The target was the ATP-dependent Clp protease adapter protein ClpS from unclassified Spirulinaceae.

Target sequence: MSTKVLDKPSVVEKTSTIRKPAPRYRVLLHNDDFNSMEYVVQTLMKTVAGLTQPQAVSIMMEAHNSGIALVITCALEHAEFYCETLCNHGLTSTIEPDE

Starting minibinder, the initial reference: SSEEEEEELEEEYEYLQETMRELEEMMRKLERRPPSPENEELLRVVRKYYDEAQEEAEEVEEKIRKHRRRRRKRKRKKSQ

Modelled complex:
Amino acid sequence: MSTKVLDKPSVVEKTSTIRKPAPRYRVLLHNDDFNSMEYVVQTLMKTVAGLTQPQAVSIMMEAHNSGIALVITCALEHAEFYCETLCNHGLTSTIEPDE
Amino acid sequence: SSEEEEEELEEEYEYLQETMRELEEMMRKLERRPPSPENEELLRVVRKYYDEAQEEAEEVEEKIRKHRRRRRKRKRKKSQ
């Protein structure tokens, strides 16, 4: 009596442990015609630890000049915190994946 | 220590000088743009931060000079 193997679907599995780098997100600041430029700078410095005054001024300028500026790139949890905190202070902020 | 204190003041001075350089570069970029009410307001704000950094740098520099003078005074008294 002859038995023959049933064809199995071909499944290609990667190694048993797949570890991807944590995705990074860009925190963006949008142009703000409602708040003063000084308020925007101060709020950025209070919200984002390690942001220097010239960096905050540059971000504010870029948002005014181009409509949008990059604040920081970080892990999702920090990006959500920064974006929520900026919005709670009356600024317009969004996040997006850093491709 | 007195040496650590002086080093901290010197680091603060260097930070303020770097801040002033960065703000000055921003002012130069704004000055190359066509005039507009928004550009003039941006320039006013950046110049304000530059002037504040300059004032702070002058205060730190004076603290450094005072610290150095006190050290020289103590050395002269000990050698007499």

All structures and binding outcomes were predicted, and none was measured.

## Design 1

When E22Q+L30D was introduced into the reference, predicted binding was essentially unchanged. In binder helix 1, Q22 still packed on target P54 and D30 on target M61, although binder E38 lost its hydrogen bond to target H64. That bond appeared dispensable, and the reference was retained.

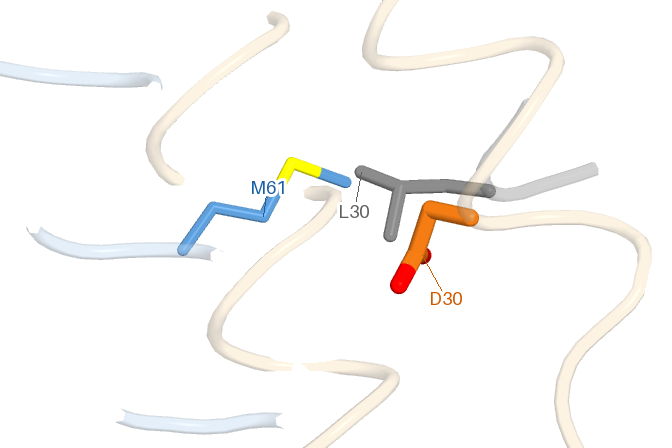
L30D near target M61, with the old side chain gray, the new one orange and target residues blue. The close-ups each come from a single predicted structure, whose polar contacts are dashed; a bond that most other predictions lack is treated as absent in the text.

## Design 2

E38K+Y49M, in helix 2, made the binder bind far worse in the prediction. M49 preserved the tyrosine's contacts with target V41, Q53 and V57, while K38 touched target H64 without a hydrogen bond. Target E38 lost its salt bridge to binder R44 and lay close to binder E52, a possible source of charge repulsion.

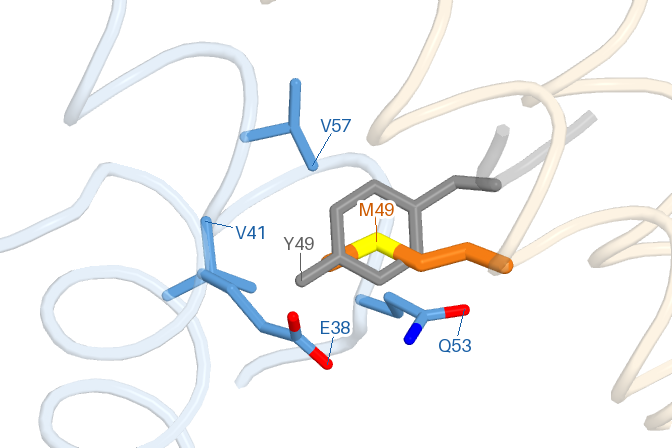
Y49M with target E38, V41, Q53 and V57.

## Design 3

With R44K+K48Y in place, predicted binding was much weaker. Binder R44 had formed a salt bridge with target E38, which binder K48 had grazed. Neither replacement held a steady contact, and binder L30 left target M61. Reducing the positive charge on this part of helix 2 may have made it less suited to the target's glutamate.

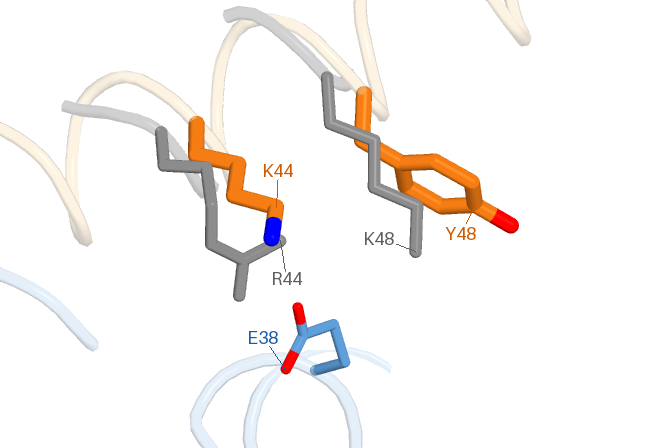
R44K and K48Y near target E38.

## Design 4

Introducing E38T+Y49L greatly weakened predicted binding. Binder T38 touched target H64 without hydrogen bonding, and the smaller L49 reached target Q53 but no longer V41 or V57. Binder Y15 gained a contact with target T52, while the salt bridge from binder R44 disappeared. The two mutations' contributions could not be separated.

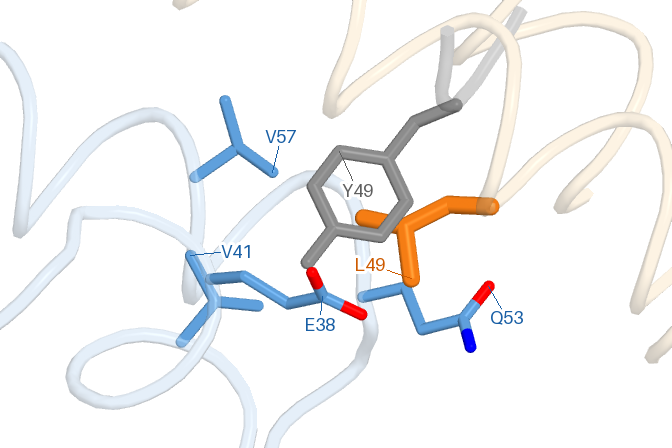
Y49L with target E38, V41, Q53 and V57.

## Design 5

V45L+Y49L left the binder's predicted affinity about the same. In helix 2, L45 added target E38 to the valine's contact with M37, whereas L49 only skimmed target V41, Q53 and V57. Binder Y15 again met target T52, but contacts with target S58, M61 and H64 were lost. The larger residue at 45 may have offset the smaller one at 49. Neither was carried forward.

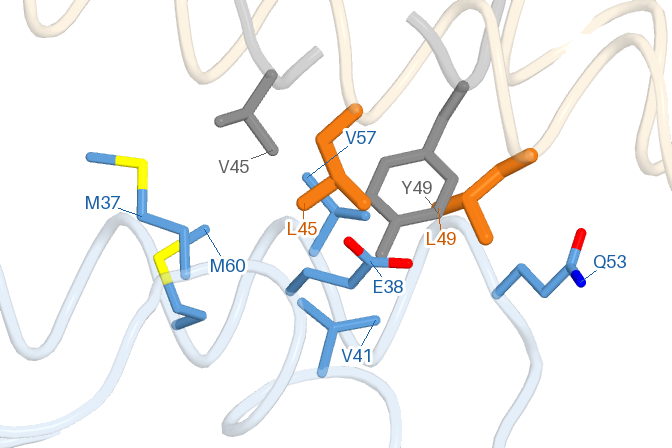
V45L and Y49L with target M37, E38, V41, Q53, V57 and M60.

## Design 6

With E38S+E41W, the binder was predicted to bind far worse. The short S38 lost the hydrogen bond to target H64 and scarcely reached it, while the bulky W41 merely kept the existing contact with target M37. Binder L42 also left target M61 and the R44 salt bridge broke, suggesting that helix 2 sat less snugly.

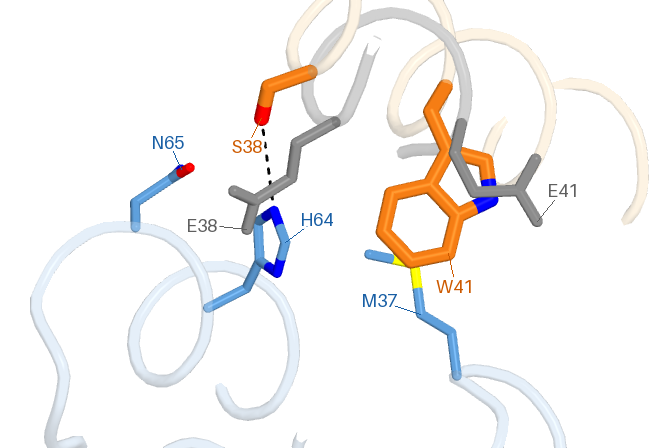
E38S and E41W with target M37, H64 and N65.

## Design 7

When E22S+L42V was introduced, predicted binding fell sharply. Binder S22 remained on target P54. In helix 2, L42 had packed against target M37, M60 and M61; V42 lost M60 and touched H64, whose hydrogen bond to binder E38 was lost. A shorter side chain probably filled this methionine-rich patch less well.

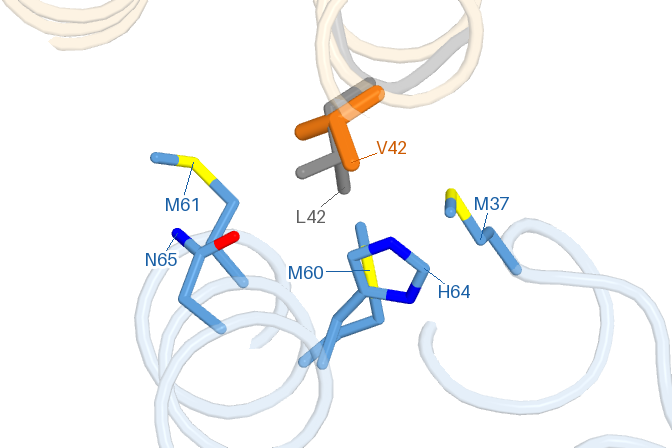
L42V with target M37, M60, M61, H64 and N65.

## Design 8

E22K+R44H made predicted binding far worse. No reliable binding pose emerged, so new contacts could not be assigned. The mutations reversed the binder's charge beside target P54 and replaced the arginine paired with target E38 by a shorter, mostly neutral histidine. Either could have contributed.

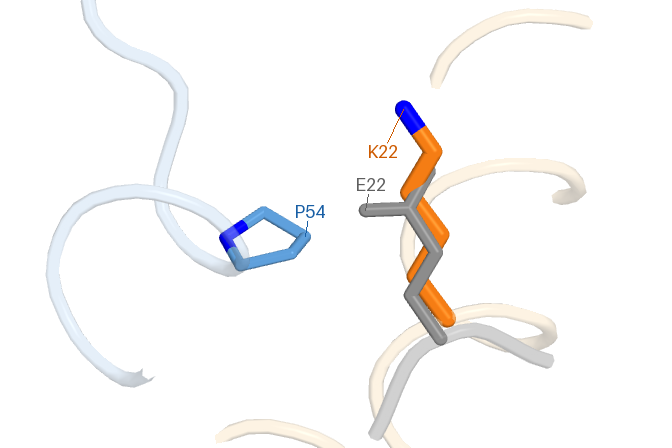
E22K near target P54.

## Design 9

With R33T+K48T in place, modelled binding was much poorer. Binder R33, in a loop, had only brushed target N65, as K48 had target E38. Neither threonine made a steady contact, and the R44 salt bridge was lost. These modest changes did not readily explain the drop, although removing two positive charges facing an acidic target may have mattered.

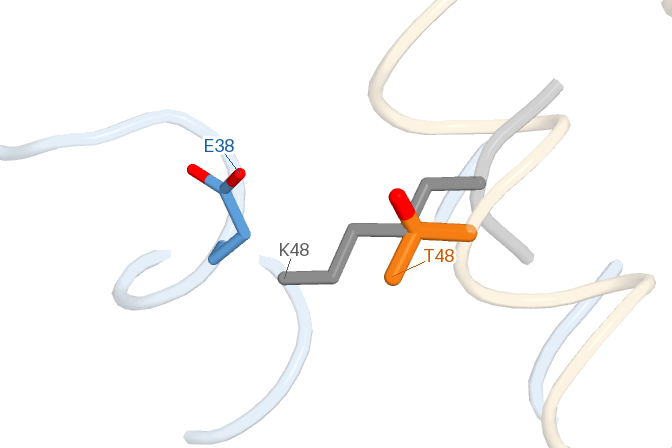
K48T near target E38.

## Design 10

Introducing L23I+L42A severely weakened predicted binding, and the complex could not be modelled with confidence. Binder L23, in helix 1, had packed on target P54 and V57, and L42 on the target's methionines. Alanine removed most of the latter side chain, consistent with a need for bulk at 42, though the branched isoleucine may also have fitted poorly.

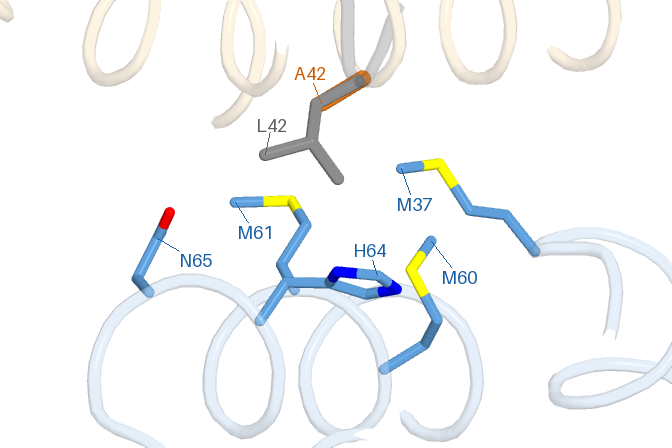
L42A, overlaid on the reference pose, with target M37, M60, M61, H64 and N65.

## Design 11

T19S+E41Q made no appreciable difference to predicted binding. S19 in helix 1 stayed on target P54, and Q41 in helix 2 on target M37. Both the hydrogen bond from binder E38 and the salt bridge from binder R44 disappeared, so their loss alone was unlikely to explain the earlier declines. The reference was kept.

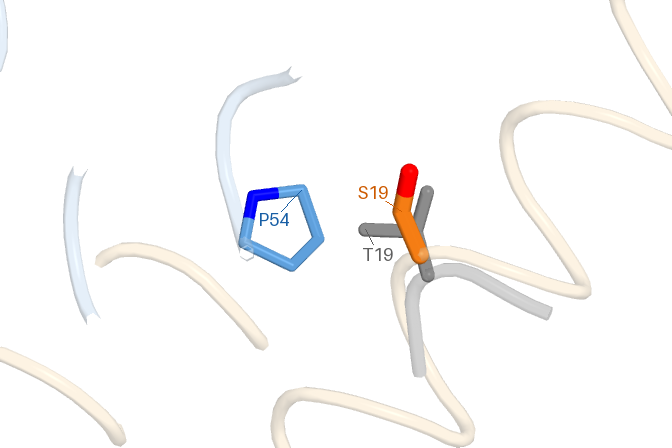
T19S near target P54.

## Design 12

With T19I+M26V, the binder was predicted to bind worse. Binder I19 added target T52 to its P54 contact. However, M26 in helix 1 had lain against target P54, V57 and S58, whereas V26 made only glancing contacts. Binder V45 also left target M37, and the R44 salt bridge was lost. Valine may have lacked the necessary reach.

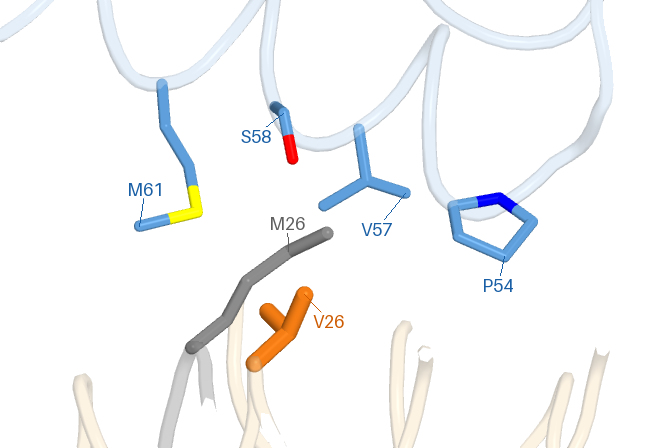
M26V with target P54, V57, S58 and M61.

## Design 13

When R44H+Y49W was introduced, predicted binding was greatly weakened and no dependable pose was found. Tryptophan may have crowded the site that binder Y49 occupied against target V41, Q53 and V57. R44H had also been present when design 8 lost its pose, which implicated the histidine without isolating it.

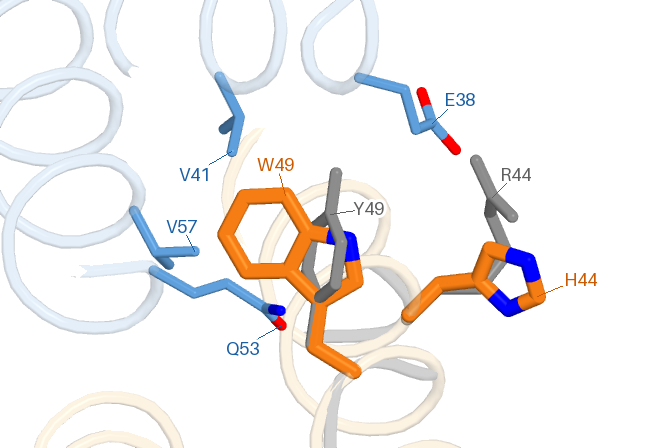
R44H and Y49W, overlaid on the reference pose, with target E38, V41, Q53 and V57.

## Design 14

L23M+E31R made the binder bind better in the prediction. In helix 1, the longer, flexible M23 kept target P54 and V57 and additionally reached Q53. Binder position 31 made no steady contact before or after, although its new positive charge could have acted at a distance. The added packing was the more direct explanation. This design became the reference.

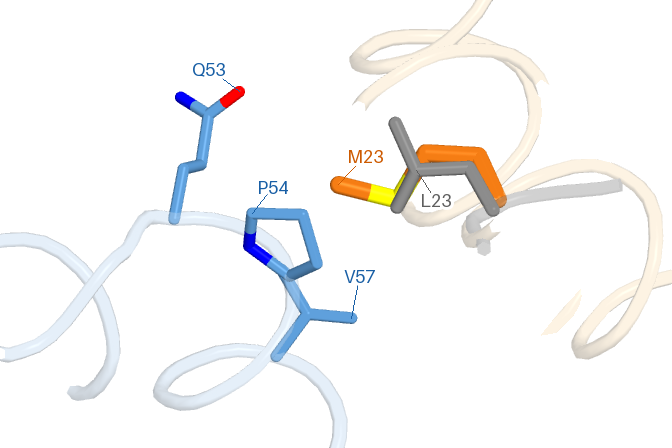
L23M with target Q53, P54 and V57.

## Design 15

With M23F+V45L added to the new reference, predicted binding improved. Binder F23 covered the same target residues, Q53, P54 and V57, with a rigid ring well suited to packing on proline. Binder L45 extended from target M37 to E38, while L30 lost target M61. Fuller packing from both helices may have accounted for the gain, and both mutations were carried forward.

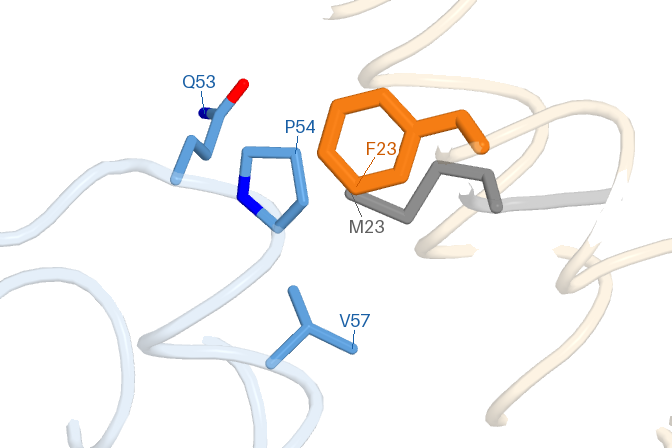
M23F with target Q53, P54 and V57.

## Design 16

Introducing E38L+L42F strengthened predicted binding. Binder E38 had by then only grazed target M37, whereas L38 packed on target H64. F42 kept target M37, M60 and M61 and extended to H64 and N65, and binder L30 regained M61. An aromatic ring suits methionine and histidine neighbors and probably filled the patch more completely, though its effect was not isolated. This design became the reference.

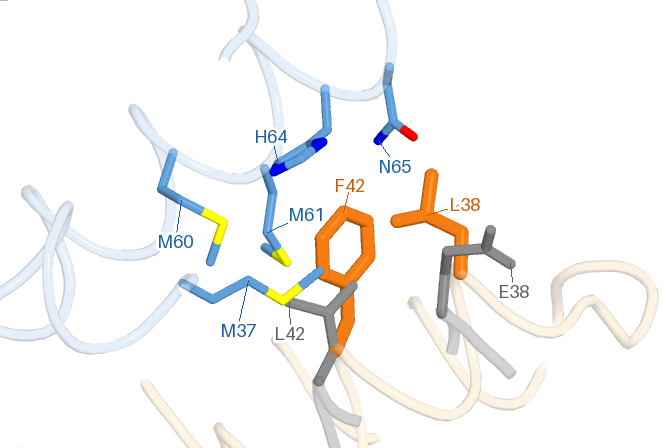
E38L and L42F with target M37, M60, M61, H64 and N65.

## Design 17

M26W+L45Y made predicted binding far worse, leaving no trustworthy pose. In the reference, binder M26 packed on target P54, V57 and M61, and binder L45 on target E38. Large rings at these positions may have overfilled an interface that already held F23 and F42. Both mutations were discarded.

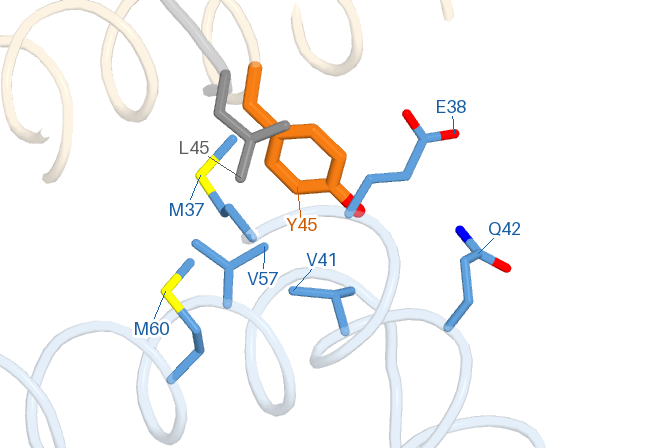
L45Y with target M37, E38, V41, Q42, V57 and M60.

## Design 18

With M26Q+L38K in place, predicted binding was about the same. Binder Q26 hydrogen-bonded to the backbone of target P54 and kept M61, but neither it nor F23 packed on target V57. The new bond may have balanced the lost packing. Binder K38 rested on target H64 as leucine had, showing that the lysine from design 2 was tolerated in this setting. The reference stood.

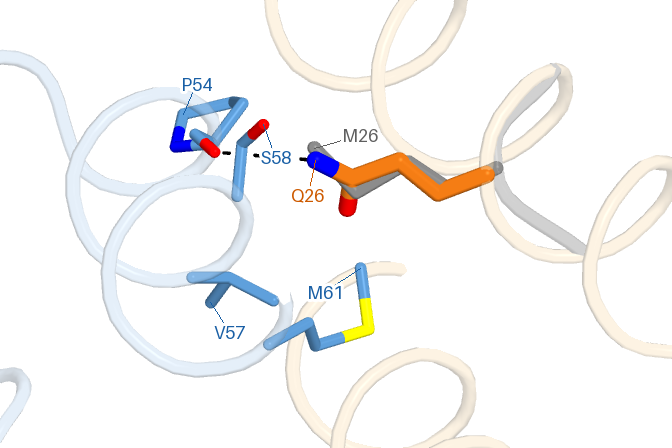
M26Q with target P54, V57, S58 and M61.

## Design 19

When M26Q+L38I was introduced, predicted binding was essentially unchanged. Binder Q26 again bonded to the backbone of target P54, this time without packing on M61, and F23 again lost target V57. Binder I38 maintained the contact with target H64, suggesting that position 38 was permissive alongside F42. Neither mutation was adopted.

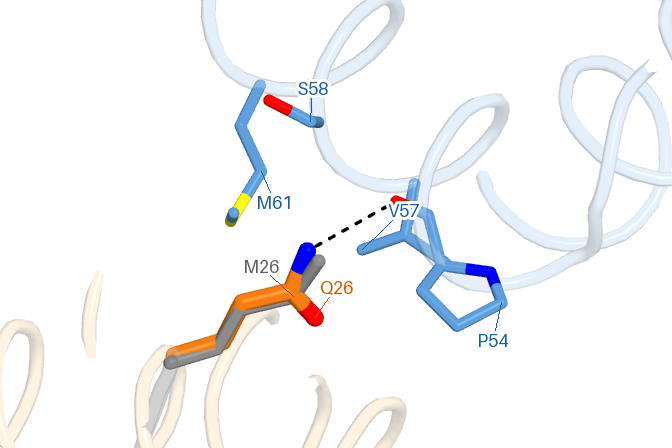
M26Q with target P54, V57, S58 and M61.

## Final design and target preferences

Design 16 was the best overall, carrying L23F+E31R+E38L+L42F+V45L relative to the start. It was predicted to bind far better than the starting binder, with a confidently modelled interface.

Final sequence: SSEEEEEELEEEYEYLQETMREFEEMMRKLRRRPPSPLNEEFLRLVRKYYDEAQEEAEEVEEKIRKHRRRRRKRKRKKSQ

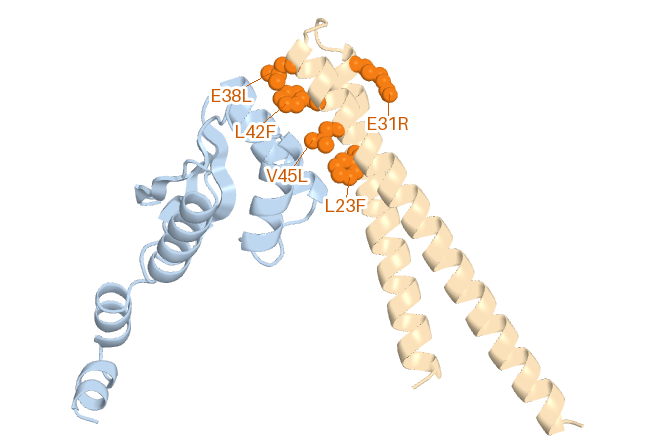
The final complex, with the target pale blue, the binder pale orange and side chains that differ from the start as orange spheres.

The predictions favored large hydrophobic side chains at two binder positions: phenylalanine at 23, over target Q53, P54 and V57, and phenylalanine at 42, against target M37, M60, M61, H64 and N65. Around these, they favored a long, flexible methionine or glutamine at 26, leucine at 45 and the original tyrosine at 49, facing target V41, Q53 and V57. With F42 present, binder position 38 accepted leucine, isoleucine or lysine against target H64. Binder positions 19, 22, 30 and 41 tolerated some polar substitutions.

The predictions also favored retaining binder R44 and K48 near target E38. No particular salt bridge appeared essential, and K48 supplied it in the final model, but every design that replaced either residue fared far worse. Other changes to avoid were valine or alanine at 42, valine at 26, tryptophan at 26 or 49, and tyrosine at 45, although each was tested only alongside a second mutation.